Side-chain replacements in a nanobody against a 2Fe-2S ferredoxin-type protein

The target is the 2Fe-2S ferredoxin-type domain-containing protein of Marispirochaeta aestuarii.

Target sequence: MARLTVQPENRSYPLSATVSLLNTLLRNSHPIQHKCGGKTQCGTCRIRILEGSRFLNPVGENELNRLGQENLAAGLRLACQTFAYGDVSIEIPKD

Starting nanobody, numbered sequentially along the chain: QVQLQESGGGLVQAGGSLRLSCAASGNLIFDYNFGWYRQAPGKEREFVAAILSGDLTLYADSVKGRFTISRDNAKNTVYLQMNSLKPEDTAVYYCASSSHEYWGQGTQVTVSS

Predicted starting complex, target first:
Amino acid sequence: MARLTVQPENRSYPLSATVSLLNTLLRNSHPIQHKCGGKTQCGTCRIRILEGSRFLNPVGENELNRLGQENLAAGLRLACQTFAYGDVSIEIPKD
Amino acid sequence: QVQLQESGGGLVQAGGSLRLSCAASGNLIFDYNFGWYRQAPGKEREFVAAILSGDLTLYADSVKGRFTISRDNAKNTVYLQMNSLKPEDTAVYYCASSSHEYWGQGTQVTVSS
Repeated sequence: MARLTVQPENRSYPLSATVSLLNTLLRNSHPIQHKCGGKTQCGTCRIRILEGSRFLNPVGENELNRLGQENLAAGLRLACQTFAYGDVSIEIPKD
Repeated sequence: QVQLQESGGGLVQAGGSLRLSCAASGNLIFDYNFGWYRQAPGKEREFVAAILSGDLTLYADSVKGRFTISRDNAKNTVYLQMNSLKPEDTAVYYCASSSHEYWGQGTQVTVSS
């Protein structure tokens, strides 16, 4: 079973390809900002991919528009738009 | 809760094709994501394919280009078209939804050489 690991806390949760990283975090009561409820309208559910980027869904047009090319190149994704079918390690940026 | 039932498995020669079906019953639930997993004897269940909101699809590397996941929302049914089958594809195939609370007995796919 794939796992989502959050650093620096080193907390790990079961991960399914059908459940977004945001919902995985929320179902396990891990704090993350998500003001728009995962609809990409606000861009507040940001995460940084540390490992496992090869297992992620491609970046969609809305995600690109919200984050911009520079943030994507730095490894940022929107947790609400991110799905993975393998082990992924992330951090949640602090501003 | 969504109840899922897999069908369409069988015995097929290498290079052949099968189409698996996953029927969702109970309440209609919009924006559900669906996926296929498989388990061969003595191995852990592994991801095969998923279909997400907006019909975005994901495939395991081992099946890319050979398998296609799709859905028919009017029938609450998800399909897995499996082409160019190999003996390594032999497994019980399970359907799952974003709720992750239920999947059935699976459907056996056996690929002979």

All structures and outcomes described here are computed predictions, plausible but unverified by measurement.

The first variant, with binder replacements L56I and S99Y, is predicted to bind more tightly than the starting design. In CDR2, L56 rests against target N57, whereas isoleucine grazes the neighboring P58. In CDR3, S99 brushes target R27, and tyrosine finds no lasting partner. Binder D61 also loses its hydrogen bond to target Y85. These contacts do not explain the gain, and neither replacement can be credited alone. Both are carried forward in the incumbent, the best design so far.

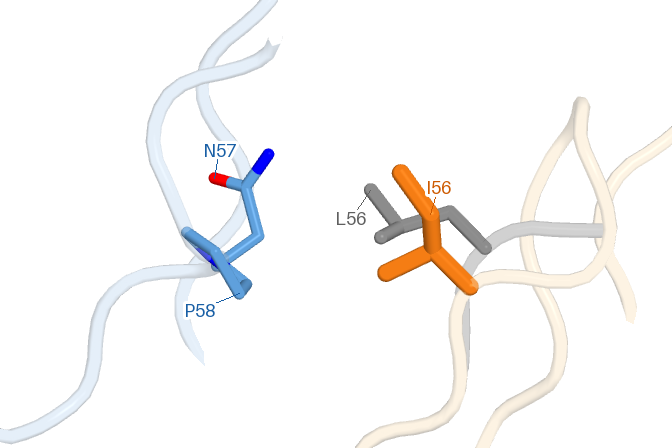
Binder L56I beside target N57 and P58, with the old side chain gray, the new one orange and target residues blue. These views use one predicted model apiece and draw its polar contacts as dashes; the text goes by what most predictions agree on, which may be fewer bonds.

For F34M with Y59M, the predicted binding verdict is about steady. Position 34 in CDR1 only skims target T18, and position 59 in CDR2 only skims target Y85, whether the side chain is aromatic or methionine. Such marginal contacts probably contribute little. The incumbent stays.

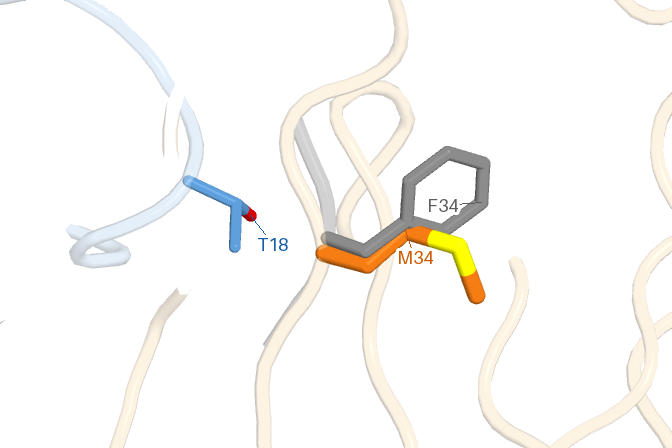
Binder F34M beside target T18.

In the model, L58V likely disfavors complex formation, and strongly. Valine at this CDR2 position still meets target N57 and Y85, as leucine does, but elsewhere binder L52 gains contact with N57 and binder N33 loses its hydrogen bond to the backbone of target T18. The shorter side chain may force the binder to shift to reach the same surface. Leucine is retained.

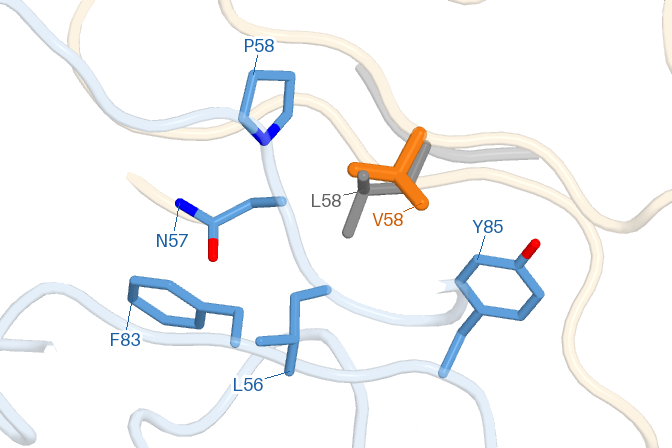
Binder L58V among target L56, N57, P58, F83 and Y85.

The predicted affinity of the S97V variant comes out far behind the incumbent's. S97 in CDR3 lightly touches target T18, while the valine variant cannot be placed reliably on the target. A branched, nonpolar group may crowd this spot or reshape the loop.

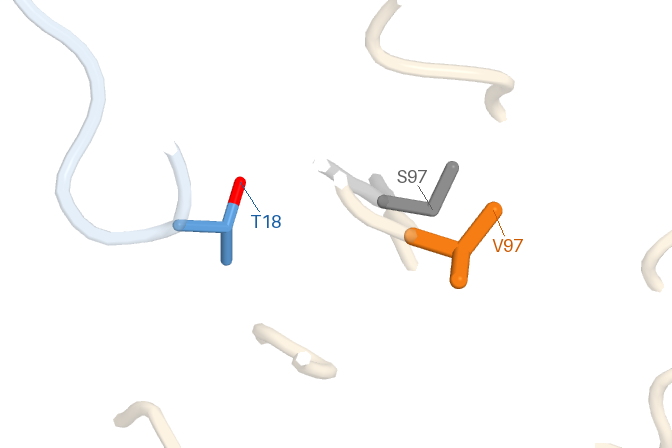
Binder S97V beside target T18.

Taken alone, the N33W variant is expected to bind much less tightly than the incumbent. N33 in CDR1 lies against target T18 and F83 and hydrogen-bonds to the T18 backbone. With tryptophan, no dependable binding arrangement emerges, which suggests that the indole is too bulky for a site that accommodates a small amide.

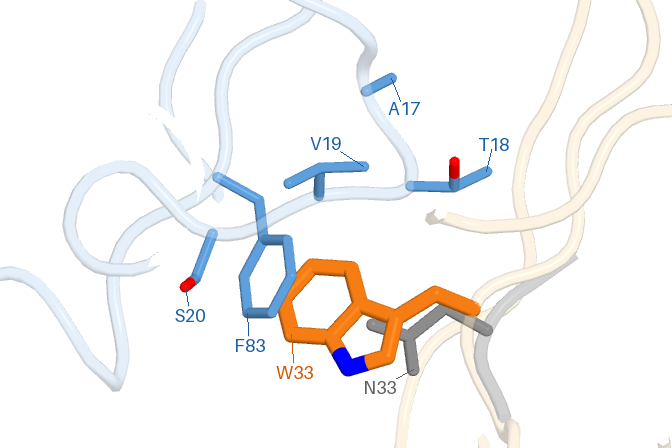
Binder N33W, laid onto the incumbent's pose, near target A17, T18, V19, S20 and F83.

With L28P and E101D, the computed verdict on binding is essentially unchanged. Neither leucine nor proline at CDR1 position 28 keeps hold of the target. Shortening the acid at CDR3 position 101 trades a glancing contact with target R27 for one with target S16. Both positions appear peripheral, and neither replacement is kept.

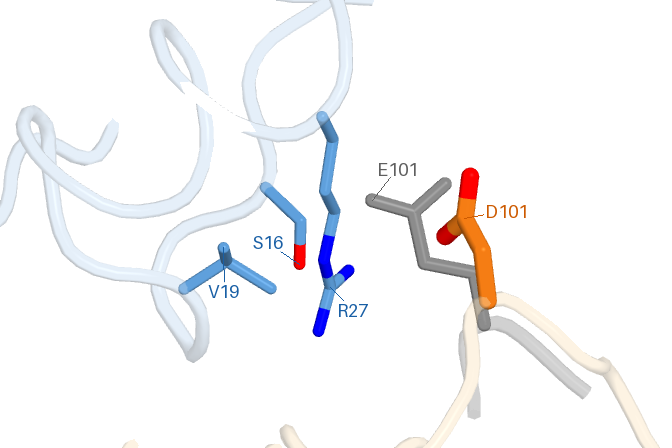
Binder E101D near target S16, V19 and R27.

Together, L52Y and S98L are predicted to disfavor complex formation by a wide margin. In the incumbent, L52 of CDR2 leans on target F83, while S98 of CDR3 sits against target T18 and hydrogen-bonds through its own backbone to target R27. Both side chains grow, and the variant's placement is too uncertain to show which is responsible.

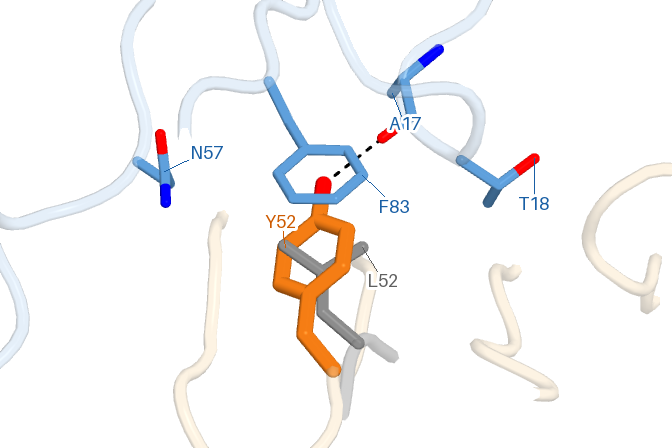
Binder L52Y near target A17, T18, N57 and F83.

Set against the incumbent, the variant with S97R and S98E falls far behind in modelled affinity. The two serines lie by target T18, with the backbone of the second bonded to target R27, and their replacement leaves no trustworthy model of the complex. Long, charged side chains may be hard to fit and costly to desolvate so close to the target.

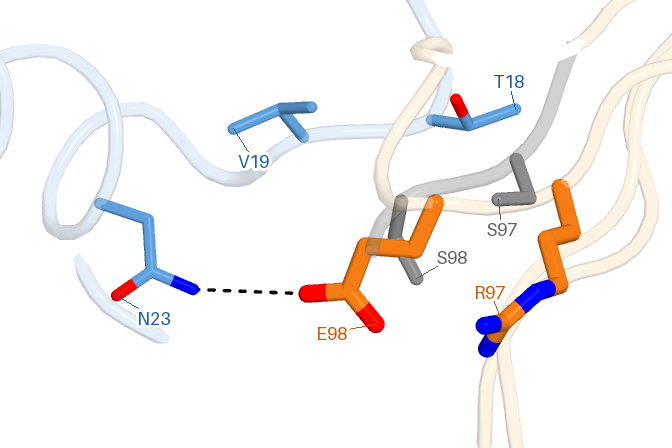
Binder S97R and S98E near target T18, V19 and N23.

Taken alone, the L52Y variant is predicted to bind more tightly than the incumbent. Tyrosine keeps leucine's contact with target F83, reaches target N57 and hydrogen-bonds to the backbone of target A17. A ring tipped with a hydroxyl seems to suit this partly aromatic, partly polar patch. Binder I56 also settles against target G60, and binder L58 against target L56, although binder N33 gives up its bond to the target T18 backbone. L52Y joins the incumbent, and the earlier setback now points to S98L, by itself or in combination.

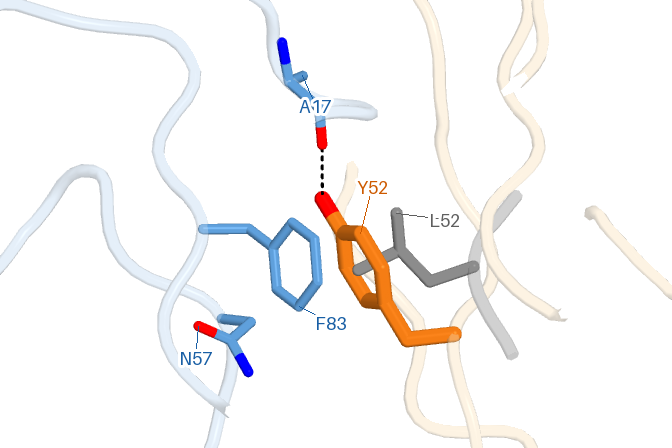
Binder L52Y beside target A17, N57 and F83.

For S98T with Y99T, the predicted verdict is greatly worsened binding. T98 presses on target T18 but lacks serine's backbone hydrogen bond to target R27, while position 99 has no persistent contact as either residue. The lost bond may contribute, as may a change in loop shape from two adjacent β-branched residues.

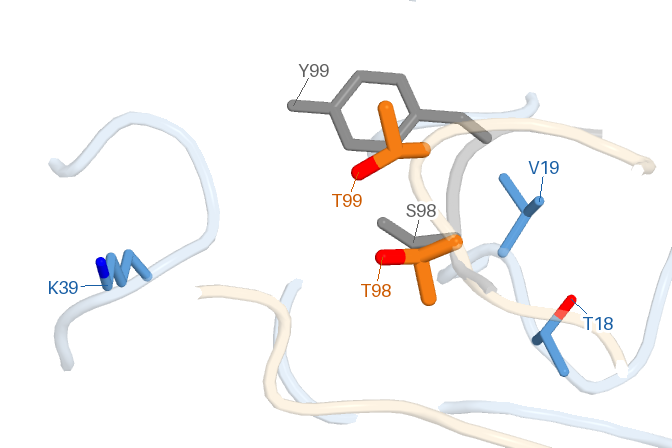
Binder S98T and Y99T near target T18, V19 and K39.

As modelled, S98N likely disfavors complex formation. Asparagine preserves the backbone bond to target R27 and adds packing against target T18, and binder N33 regains its bond to the T18 backbone. The contacts do not account for the decline, though the larger side chain may fit only with some strain. Serine stays.

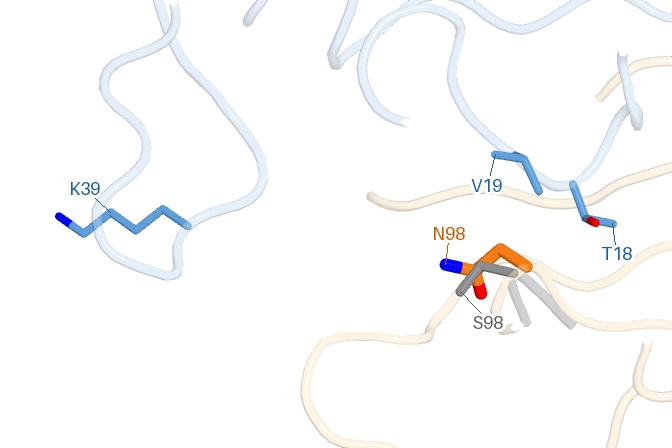
Binder S98N near target T18, V19 and K39.

The expected affinity of the variant with I56T and S98D comes out behind. Binder I56 covers target P58 and G60, and the smaller, more polar threonine lets go of both. D98 meets target T18 but loses the backbone bond to target R27. Binder Y52 parts from target N57, and binder S97 loses the backbone hydrogen bond it now makes to T18, although binder N33 recovers its own bond there. Either replacement could be to blame.

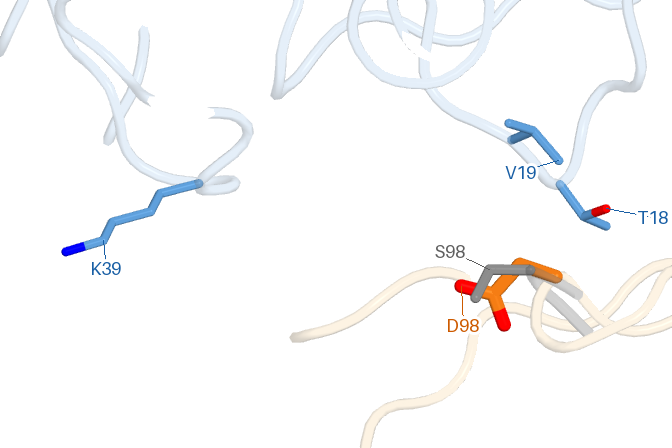
Binder S98D near target T18, V19 and K39.

On its own, the N33Y variant is predicted to bind far less tightly than the incumbent. N33 nestles against target F83, whereas tyrosine leaves the binder without a convincing position on the target. As with tryptophan, the likely difficulty is a large ring in a confined space.

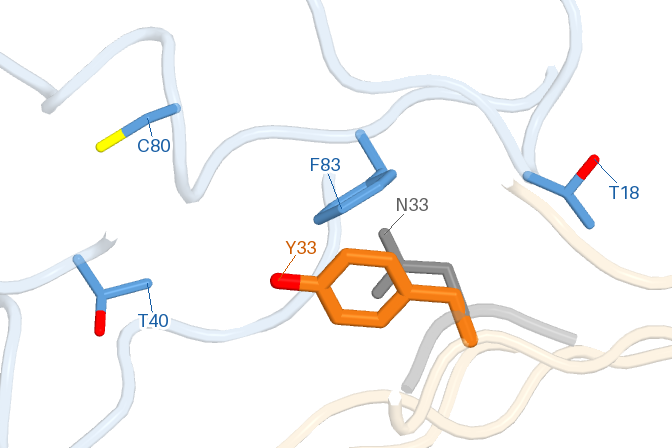
Binder N33Y near target T18, T40, C80 and F83.

With Y52F and S97T, the modelled binding verdict is much worse. Phenylalanine lacks the hydroxyl with which Y52 can bond to the target A17 backbone, and threonine adds a branch where the S97 backbone bonds to target T18. The new contacts cannot be read with confidence. The result echoes S97V, but the two replacements' effects cannot be separated.

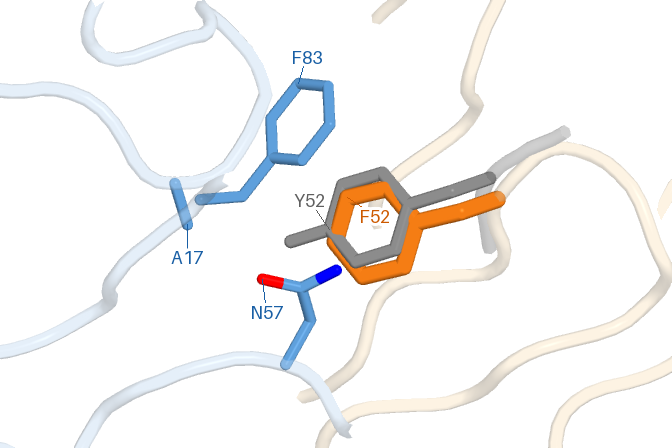
Binder Y52F beside target A17, N57 and F83.

S98T by itself is expected to disfavor complex formation. Threonine retains the backbone bond to target R27 and adds a hydrogen bond to the target T18 backbone, but binder S97 loses its bond to T18, so the extra methyl group may nudge the loop. The decline is milder than with Y99T included, suggesting that position 99 matters even without a stable contact.

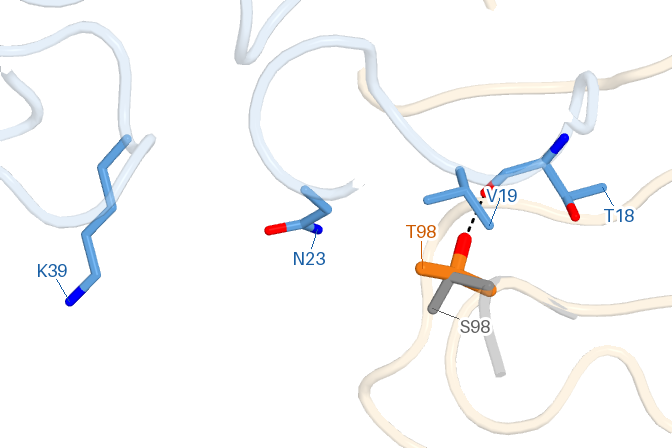
Binder S98T near target T18, V19, N23 and K39.

In predicted affinity, the variant with L58F and Y99N trails the incumbent by a long way. F58 keeps leucine's contacts with target L56, N57 and Y85 and adds P58, while N99 grazes target R27, where tyrosine makes no lasting contact. Binder N33 regains its bond to the target T18 backbone, but binder N33, Y52 and I56 lose their packing against target F83, N57 and P58, respectively. The ring may displace its neighbors, though Y99N could share the blame.

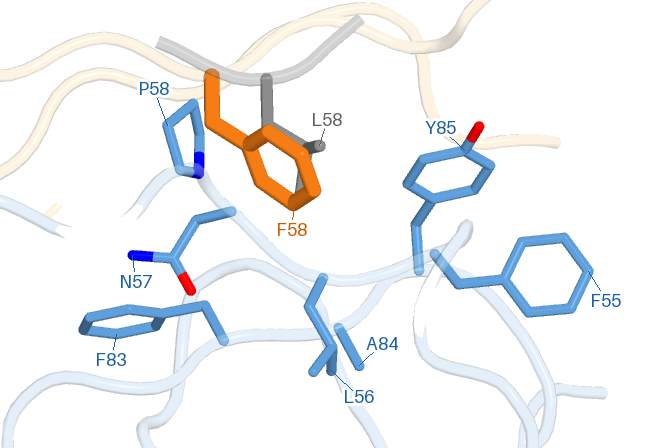
Binder L58F among target F55, L56, N57, P58, F83, A84 and Y85.

Taken alone, the S98V variant is expected to bind much more weakly than the incumbent. Where S98 offers its backbone to target R27, valine yields no well-defined complex. It is branched like threonine but has no hydroxyl, so it may add lost polarity to the cost of extra bulk.

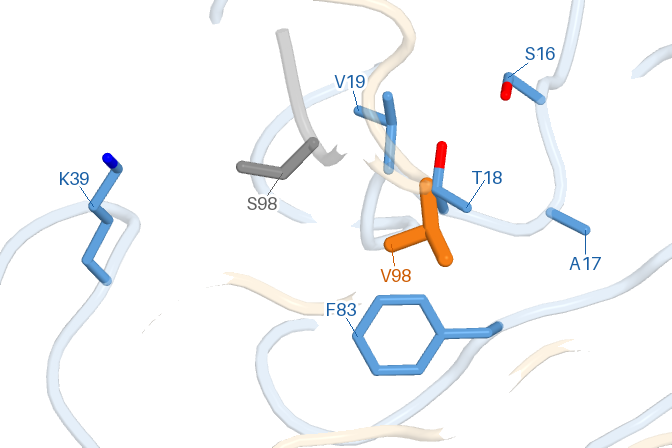
Binder S98V, laid onto the incumbent's pose, near target S16, A17, T18, V19, K39 and F83.

The best design overall carries L52Y, L56I and S99Y. It is predicted to bind far better than the starting nanobody, and its interface is modelled with confidence.

Final sequence: QVQLQESGGGLVQAGGSLRLSCAASGNLIFDYNFGWYRQAPGKEREFVAAIYSGDITLYADSVKGRFTISRDNAKNTVYLQMNSLKPEDTAVYYCASSYHEYWGQGTQVTVSS

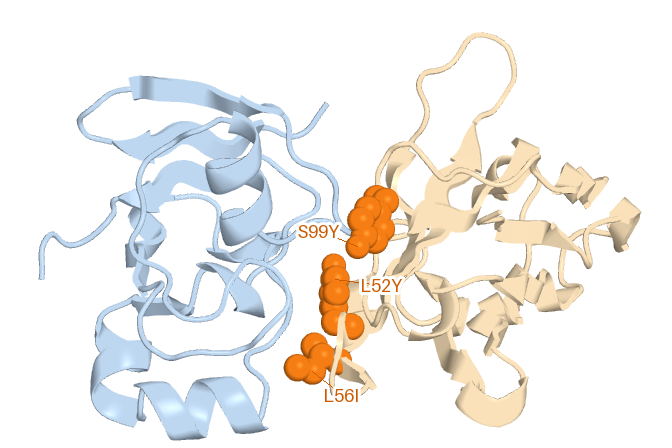
The final complex, with the target pale blue, the binder pale orange and the side chains that differ from the start as orange spheres.

The predictions favor a binder that combines nonpolar packing on the target's loops with hydrogen bonds involving the backbone. In CDR2, they prefer tyrosine at 52, bonded to target A17 and lying against N57 and F83. They favor leucine at 58, against target L56, N57 and Y85, where valine fares much worse, as does phenylalanine in a paired replacement. Isoleucine at 56 covers target P58 and G60, though its benefit is never separated from that of tyrosine at 99. In the framework, Y37 bonds to the target A17 backbone and F47 rests on target A17 and Y85, but neither is tested by replacement.

Around target T18, the predictions favor small polar side chains: asparagine at binder position 33, against target F83, and serines at 97 and 98, whose backbones bond to target T18 and R27. They disfavor large aromatics at 33 and every larger residue tried at 97 or 98, singly or in pairs, even when it adds a contact of its own.